# Minibinder substitutions against a Plenodomus SCP domain-containing protein

The target is an SCP domain-containing protein from Plenodomus.

Target sequence: MTAILGQSTPVPQSMWPIYANETQFRQTVLTWTNAYRARHNTPYLTWDNTLATYAQNWTNQCIWAHSNPTASGQYGENLATNVQTPAAAVQYWADEAALPQTGHFTQLVWNASQIVGCSRTYCGATPDAPGRAYGWFMACEYWPRGNIRGRFLTNVFLPS

Starting minibinder: MLTVKEYAKLLAEKYEELGEEEIKEMVREIIRSAGLSLKETLRYMNEFDEELAKYGIDTDGWV

Structure prediction before any mutation:
């Protein structure tokens, strides 16, 4: 997996079914999310279709940026672009436990968050414009949002 | 090595000159370079939030 950083090759068609099949995508993301939350002594999230619809509307724009910041703490948000599987995207967010100040890990395992909804859009094979997401662009939305200032010690637990 | 309280004072003094994004990145680098355990890193993140707030700097959404 040493070629993952800066990967420019398109995801092979045979790998798209996990992204393209909505039920398989949801099951994969929720299962891996909850496995990491359980490892960190944190209750499971349940899926929310309103959050998933919000995520879909955002990923459809193929803009490599967080969604509406004036939602101002309404949803927490994790993004990934051009990762070969949804499971690998969740794994990358979880691997940030070594650098929790980057925010992906802390949102993933945030104790107070209760629901998640994710979606994804295929944004083309290469990043052929500045600020464009490419490959499979994936977003997860969390409510209540995590990463609230001053609340990290009470919402992020050590692994067992 | 400076304490979080000492760092926050220095960063707050530079906040108007450098702007939020630069100060945010400096906080991230201070924490990264400290080589802390997960628990200590979370404590530092909370402490920076608290100390910078004393200077009127709202860190909500930085992480």
């Amino acid at each position: 997996m040493t070629a993952i950083l800066g990967q420019s090759t398109p995801v092979p068609q045979s790998m798209w079914p996990i992204y393209a099949n909505e039920t398989q995508f949801r099951q994969t993301v929720l299962t891996w999310t909850n496995a990491y939350r359980a490892r960190h002594n944190t209750p499971y999230l349940t899926w929310d279709n309103t959050l998933a619809t919000y995520a879909q509307n955002w990923t459809n724009q193929c803009i490599w940026a967080h969604s509406n910041p004036t939602a101002s703490g309404q949803y927490g948000e994790n993004l990934a672009t051009n990762v070969q599987t949804p499971a690998a995207a969740v794994q990358y967010w979880a691997d940030e436990a070594a650098l929790p100040q980057t925010g992906h890990f802390t949102q993933l395992v945030w104790n107070a968050s209760q629901i998640v909804g994710c979606s994804r859009t295929y944004c083309g094979a290469t990043p052929d414009a500045p600020g464009r997401a490419y490959g499979w662009f994936m977003a997860c939305e969390y409510w209540p949002r995590g990463n609230i200032r001053g609340r990290f010690l009470t919402n992020v637990f050590l692994p067992s | 090595m400076l304490t979080v309280k000492e760092y926050a004072k220095l960063l707050a003094e530079k906040y108007e000159e450098l702007g939020e994004e630069e100060i945010k990145e400096m906080v991230r680098e201070i924490i990264r370079s400290a080589g802390l355990s997960l628990k200590e890193t979370l404590r530092y993140m909370n402490e920076f939030d608290e100390e910078l707030a004393k200077y009127g700097i709202d860190t909500d959404g930085w992480v």

All structures and binding effects described here were computed, and none was measured.

## 1. Positions 28 and 32

The first mutant changed R to Y at position 28 and R to H at position 32, and predicted binding was much weaker than for the parent, the starting design. These helix 2 arginines had rested against target Q101 and L99. Rigid rings may not reproduce their flexible reach, and the mutant had no reliable docking position.

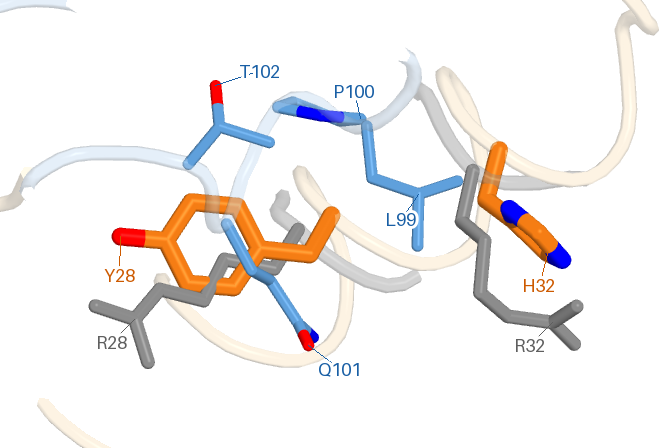
R to Y at position 28 and R to H at position 32 near target L99, P100 and Q101, with old side chains gray, new ones orange and target residues blue. In every panel, a dashed line is a polar contact in that particular model; the text follows the consensus of the predictions, so the two can differ.

## 2. Positions 28 and 58

R to F at position 28, with D to M at position 58, also weakened predicted binding greatly and left the complex uncertain. Besides altering the contact with target Q101, the pair removed the loop charge that had formed a salt bridge with target R149.

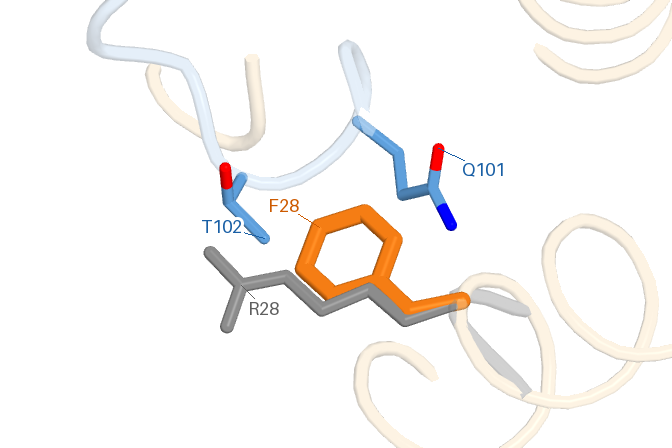
R to F at position 28, overlaid on the parent's pose, beside target Q101 and T102.

## 3. Positions 39 and 45

Predicted binding was weaker with K to R at position 39 and M to Q at position 45, both in helix 3. Binder M45 had packed against target P100, Q101 and F152, whereas glutamine only grazed the last two, perhaps being too polar for this patch. R39 brushed target L153 instead of lying against L158, and binder N46 lost its backbone hydrogen bonds to target G150 and F152.

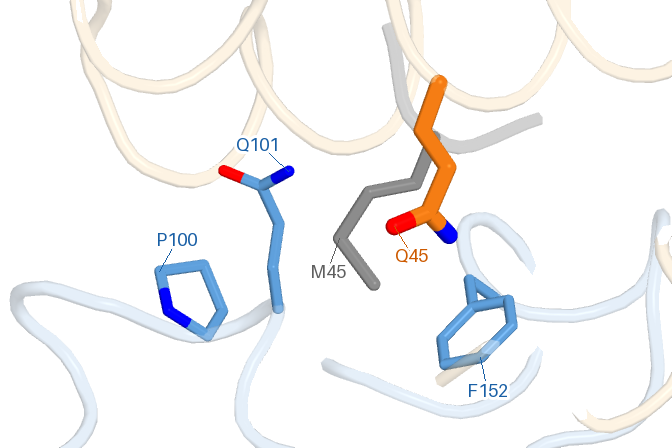
M to Q at position 45, with target P100, Q101 and F152.

## 4. Positions 34, 39 and 46

A to G at position 34, K to E at position 39 and N to D at position 46 gave stronger predicted binding, and this mutant became the parent. Position 34 made no lasting target contact, and E39 lay against target L158 as lysine had.

The clearest change was at position 46. Asparagine had hydrogen-bonded to the backbone of target G150 and F152, while aspartate bonded to that of R151, F152 and L153 and packed against G150 and F152. A carboxylate suits backbone NH groups where a loop enters a helix, a plausible source of the gain, though this substitution was not tested alone.

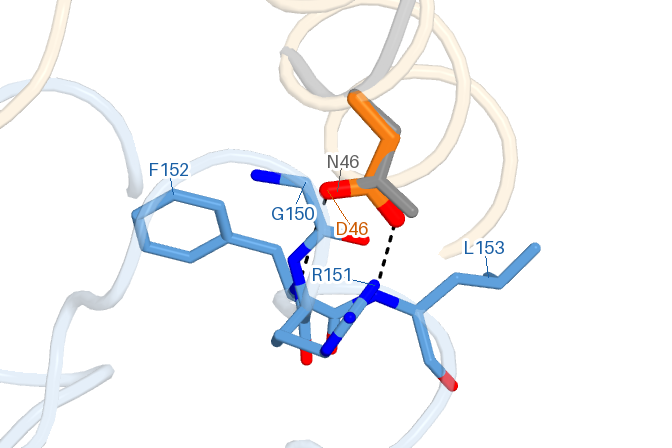
N to D at position 46, with target G150, R151, F152 and L153.

## 5. Positions 58 and 63

With D to R at position 58 and V to Q at position 63, predicted binding fell far below the new parent's. No dependable complex emerged. Arginine put a positive charge where aspartate had paired with target R149, and glutamine replaced the terminal valine that had sat against target Q101 and F152.

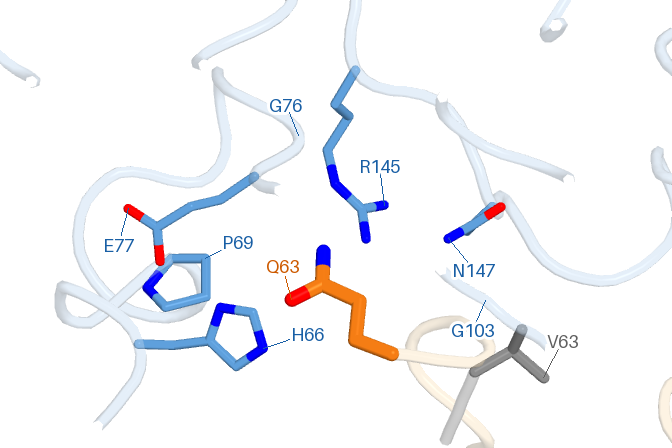
V to Q at position 63, with target residues including G103, R145 and N147.

## 6. Positions 38, 42 and 49

Much weaker predicted binding followed L to A at position 38, L to F at position 42 and D to N at position 49. Binder L38 had covered target P100, F105 and L158, and L42 had met F152, L153 and V156. Shrinking one and enlarging the other may have spoiled this hydrophobic fit. D49, which had hydrogen-bonded to the target G150 backbone beside R149, also lost its charge. The mutant's placement was unresolved.

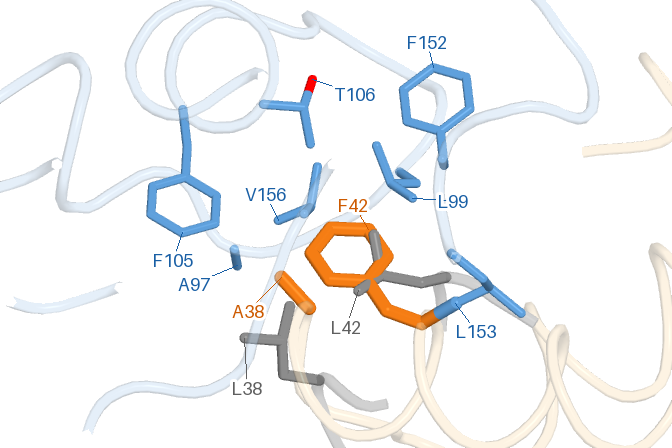
L to F at position 42 and L to A at position 38, with target residues including F105, F152, L153 and V156.

## 7. Positions 31, 45 and 63

This mutant combined I to R at position 31, M to D at position 45 and V to L at position 63; predicted binding was far weaker. It could not be docked with confidence. Binder I31 had only skimmed target Q101, and leucine kept position 63 hydrophobic, so the likeliest problem was a charge where M45 had met target P100 and F152.

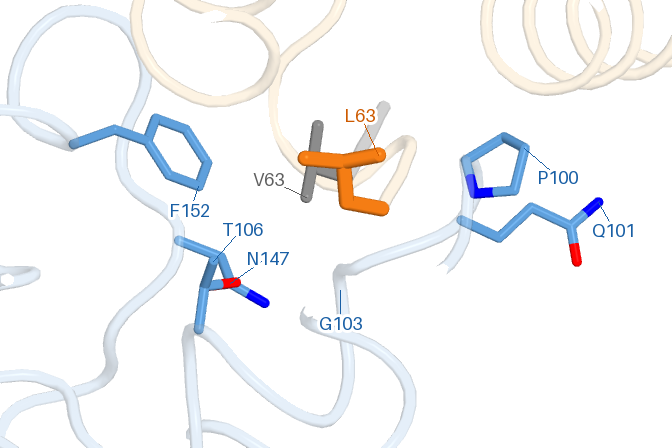
V to L at position 63, with target residues including Q101, N147 and F152.

## 8. Positions 31 and 42

I to M at position 31 and L to A at position 42 sharply weakened predicted binding, leaving no trustworthy arrangement. Alanine was probably too short to fill leucine's place against target F152, L153 and V156, although the substitution at position 31 could also have disturbed the binder's own packing.

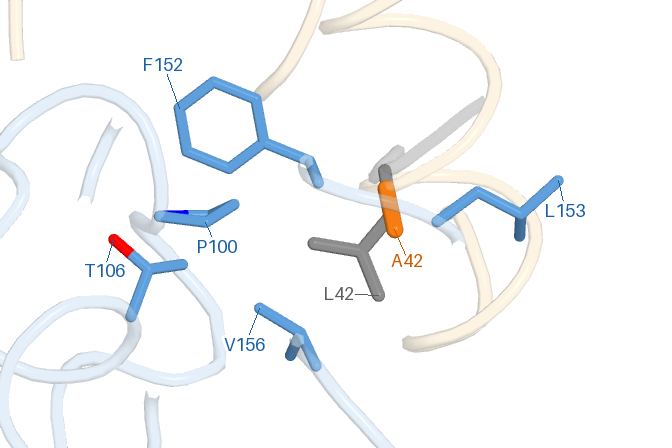
L to A at position 42, with target residues including F152, L153 and V156.

## 9. Positions 46 and 61

For D to N at position 46 with G to L at position 61, predicted binding was much weaker and the binding mode unclear. The reversion removed the carboxylate facing the target R151 to L153 backbone. Yet the starting design had docked with asparagine, so losing G61 may also have mattered. It had no persistent target contact but could have let the binder's loop bend.

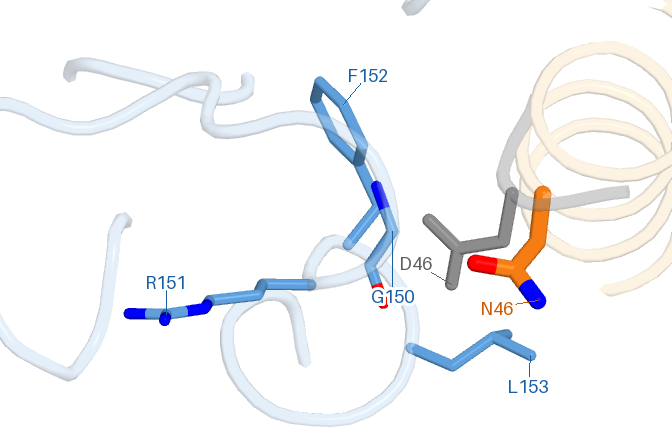
D to N at position 46, with target G150, R151, F152 and L153.

## 10. Positions 28 and 39

R to I at position 28 and E to K at position 39 made predicted binding weaker. Isoleucine kept both the packing against target Q101 and the hydrogen bond to it from the binder's backbone. K39 only grazed target L153 and L158, where glutamate had packed against L158. These small shifts did not clearly explain the loss.

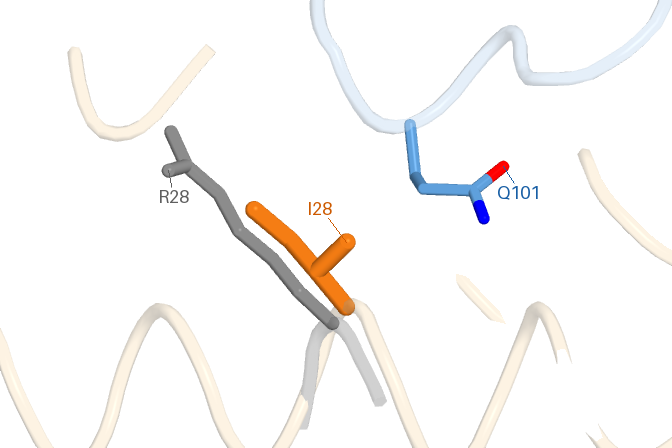
R to I at position 28, beside target Q101.

## 11. Positions 38, 46 and 63

Predicted binding dropped steeply on changing L to W at position 38, D to N at position 46 and V to L at position 63. No convincing pose remained. Tryptophan may have been too bulky for leucine's place among target P100, F105 and L158, but the mutant also lacked the D46 charge and enlarged the side chain beside target F152.

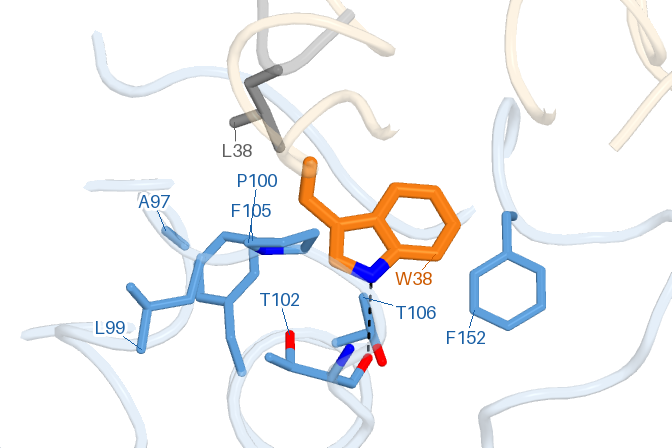
L to W at position 38, with target residues including P100, F105 and F152.

## 12. Positions 39 and 42

Pairing E to R at position 39 with L to F at position 42 led to far weaker predicted binding. The mutant found no clear position on the target. Arginine reversed the charge beside target L158, but an earlier R39 mutant had still docked, casting more suspicion on phenylalanine's fit against target L153 and V156.

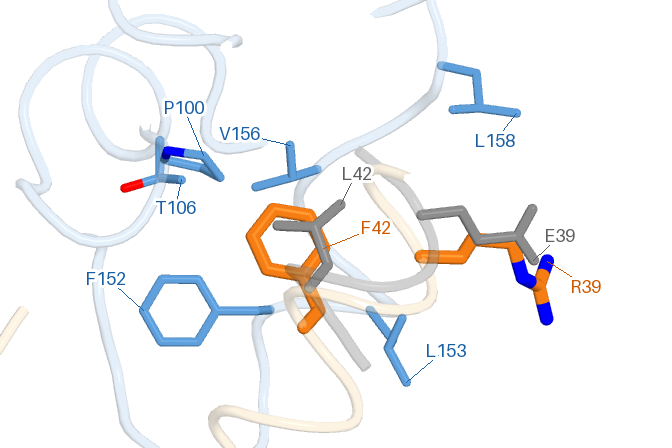
L to F at position 42 and E to R at position 39, with target residues including L153, V156 and L158.

## 13. Positions 3, 26 and 39

T to S at position 3, M to L at position 26 and E to K at position 39 left predicted binding essentially unchanged, and the parent was retained. Positions 3 and 26 stayed clear of the target, and lysine packed against target L158 as glutamate had. This suggested that the charge at position 39 mattered little, pointing toward position 46 for the gain in mutant 4 and position 28 for the loss in mutant 10.

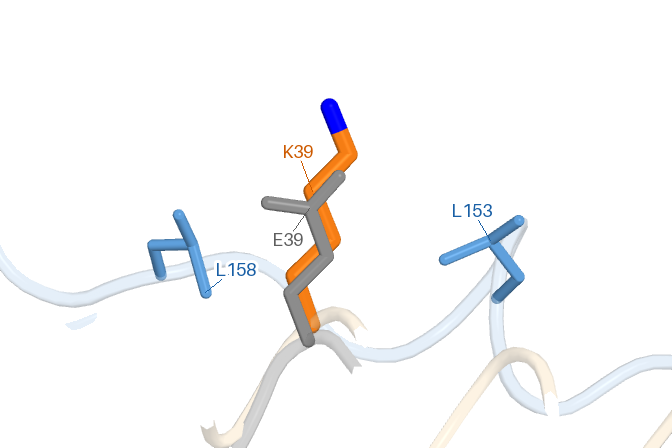
E to K at position 39, with target L153 and L158.

## 14. Positions 25 and 44

E to R at position 25 and Y to K at position 44 strengthened predicted binding, and both were carried forward in a new parent. Neither position, in helices 2 and 3 respectively, held a steady target contact before or after, so contacts did not explain the gain. An effect on the binder's fold or overall charge was possible.

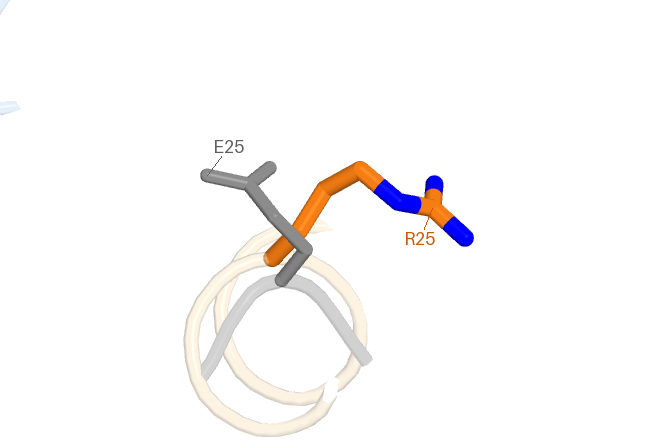
E to R at position 25, with no target residue near enough to be drawn.

## 15. Positions 28, 42 and 58

Against this parent, R to K at position 28, L to K at position 42 and D to V at position 58 produced much weaker predicted binding. The docking became unreliable. Lysine preserved the charge near target Q101, but at position 42 it brought a charge to hydrophobic target L153 and V156. Valine could not maintain the salt bridge to target R149.

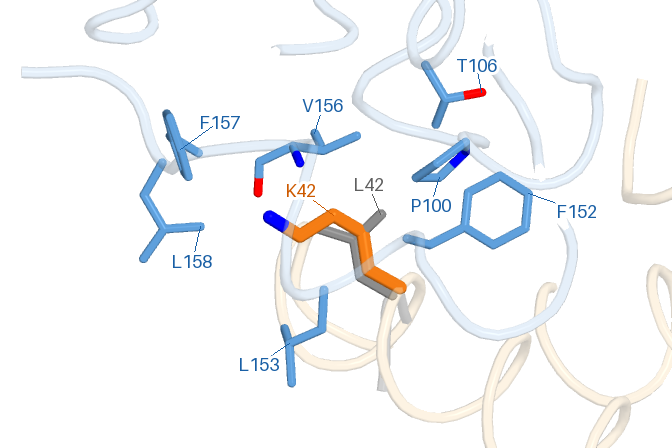
L to K at position 42, overlaid on the parent's pose, with target residues including F152, L153 and V156.

## 16. Positions 39, 42 and 58

Predicted binding was far weaker for E to N at position 39, L to I at position 42 and D to R at position 58. No credible complex was obtained. Repulsion between binder R58 and target R149 could have been enough, so it remained unclear whether isoleucine could serve against target L153 and V156, or asparagine against L158.

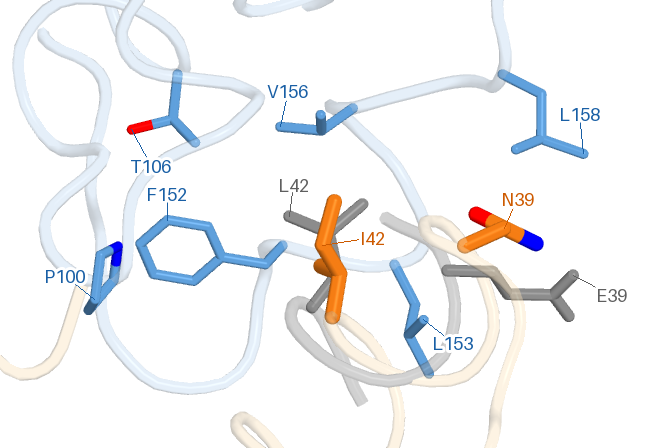
L to I at position 42 and E to N at position 39, with target residues including L153, V156 and L158.

## 17. Positions 31, 38 and 46

I to A at position 31, L to I at position 38 and D to Q at position 46 together weakened predicted binding greatly. The pose was left in doubt. Longer and neutral, glutamine probably could not reproduce aspartate's bonds to the target backbone. Isoleucine also changed the shape presented to target P100 and F105, and alanine shortened a side chain near target Q101.

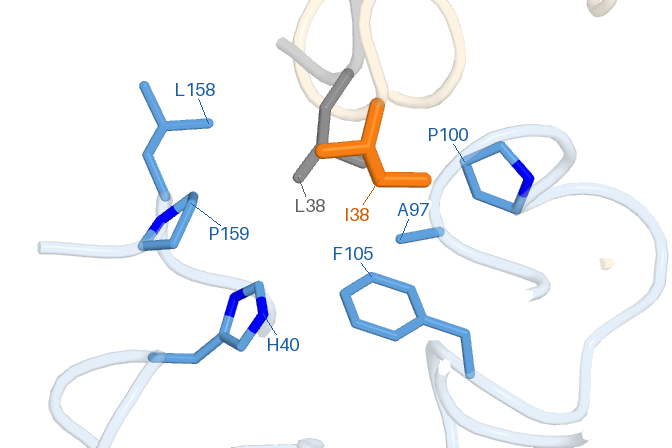
L to I at position 38, overlaid on the parent's pose, with target residues including P100, F105 and L158.

## 18. Positions 30 and 44

Predicted binding stayed about level after I to Y at position 30 and K to L at position 44, so the parent was kept. Neither position engaged the target steadily in either design. The tolerance of leucine suggested that the gain in mutant 14 did not require lysine at position 44.

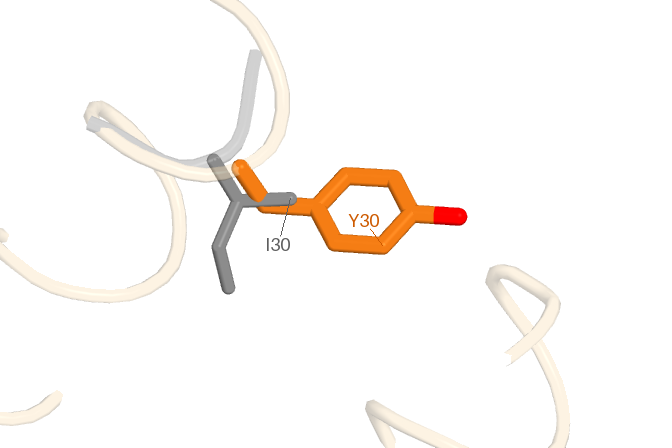
I to Y at position 30, with no target residue close enough to show.

## 19. Positions 31, 46 and 60

I to L at position 31, D to Y at position 46 and D to Q at position 60 resulted in much weaker predicted binding, with no well-defined complex. The substitution near target Q101 was conservative, but the others removed acidic anchors. Tyrosine replaced the compact partner of the target R151 to L153 backbone. Binder D60 had formed a salt bridge with target R145 and hydrogen-bonded to the R149 backbone, and glutamine could not supply its charge.

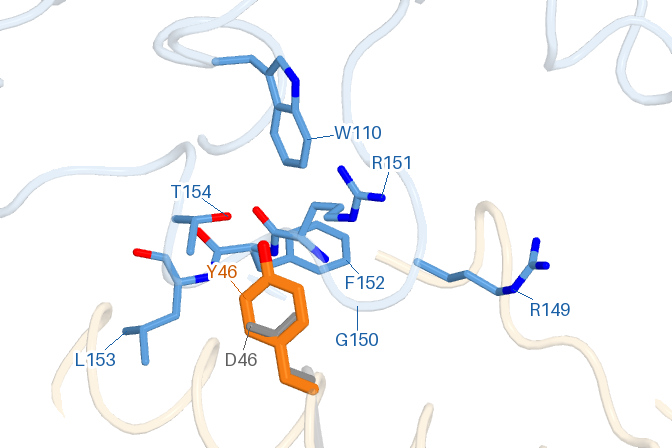
D to Y at position 46, overlaid on the parent's pose, with target residues including G150, R151, F152 and L153.

## The resulting design

Mutant 14 was the best overall, with a confidently modelled interface and much stronger predicted binding than the starting design. It carried E to R at position 25, A to G at position 34, K to E at position 39, Y to K at position 44 and N to D at position 46.

Final sequence: MLTVKEYAKLLAEKYEELGEEEIKRMVREIIRSGGLSLEETLRKMDEFDEELAKYGIDTDGWV

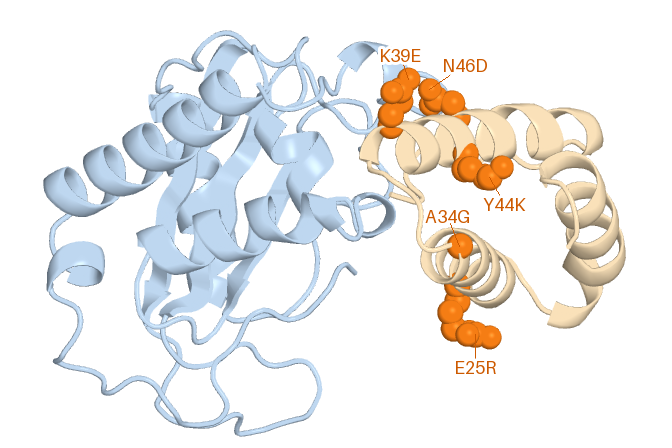
The final complex, with the target pale blue, the binder pale orange and side chains that differ from the start as orange spheres.

## What the predictions favor

Every mutant carried several substitutions, so preferences at single positions are inferences. The predictions favored a hydrophobic face on binder helix 3: L38 against target P100, F105 and L158, L42 against L153 and V156, and M45 against P100, Q101 and F152. Binder T41, R43 and V63 added packing around it, while R28 and R32 reached target Q101 and L99.

Beside that face, they favored short acidic side chains: binder D46 for the target R151 to L153 backbone, D49 for the G150 backbone, and D58 and D60 for salt bridges to R149 and R145. Position 39 appeared to accept either glutamate or lysine, and positions away from the interface offered the most room for variation.

The predictions argued against resizing the leucines at positions 38 and 42, placing polar or charged groups at 42 or 45, replacing R28, and neutralizing or reversing the acidic anchors.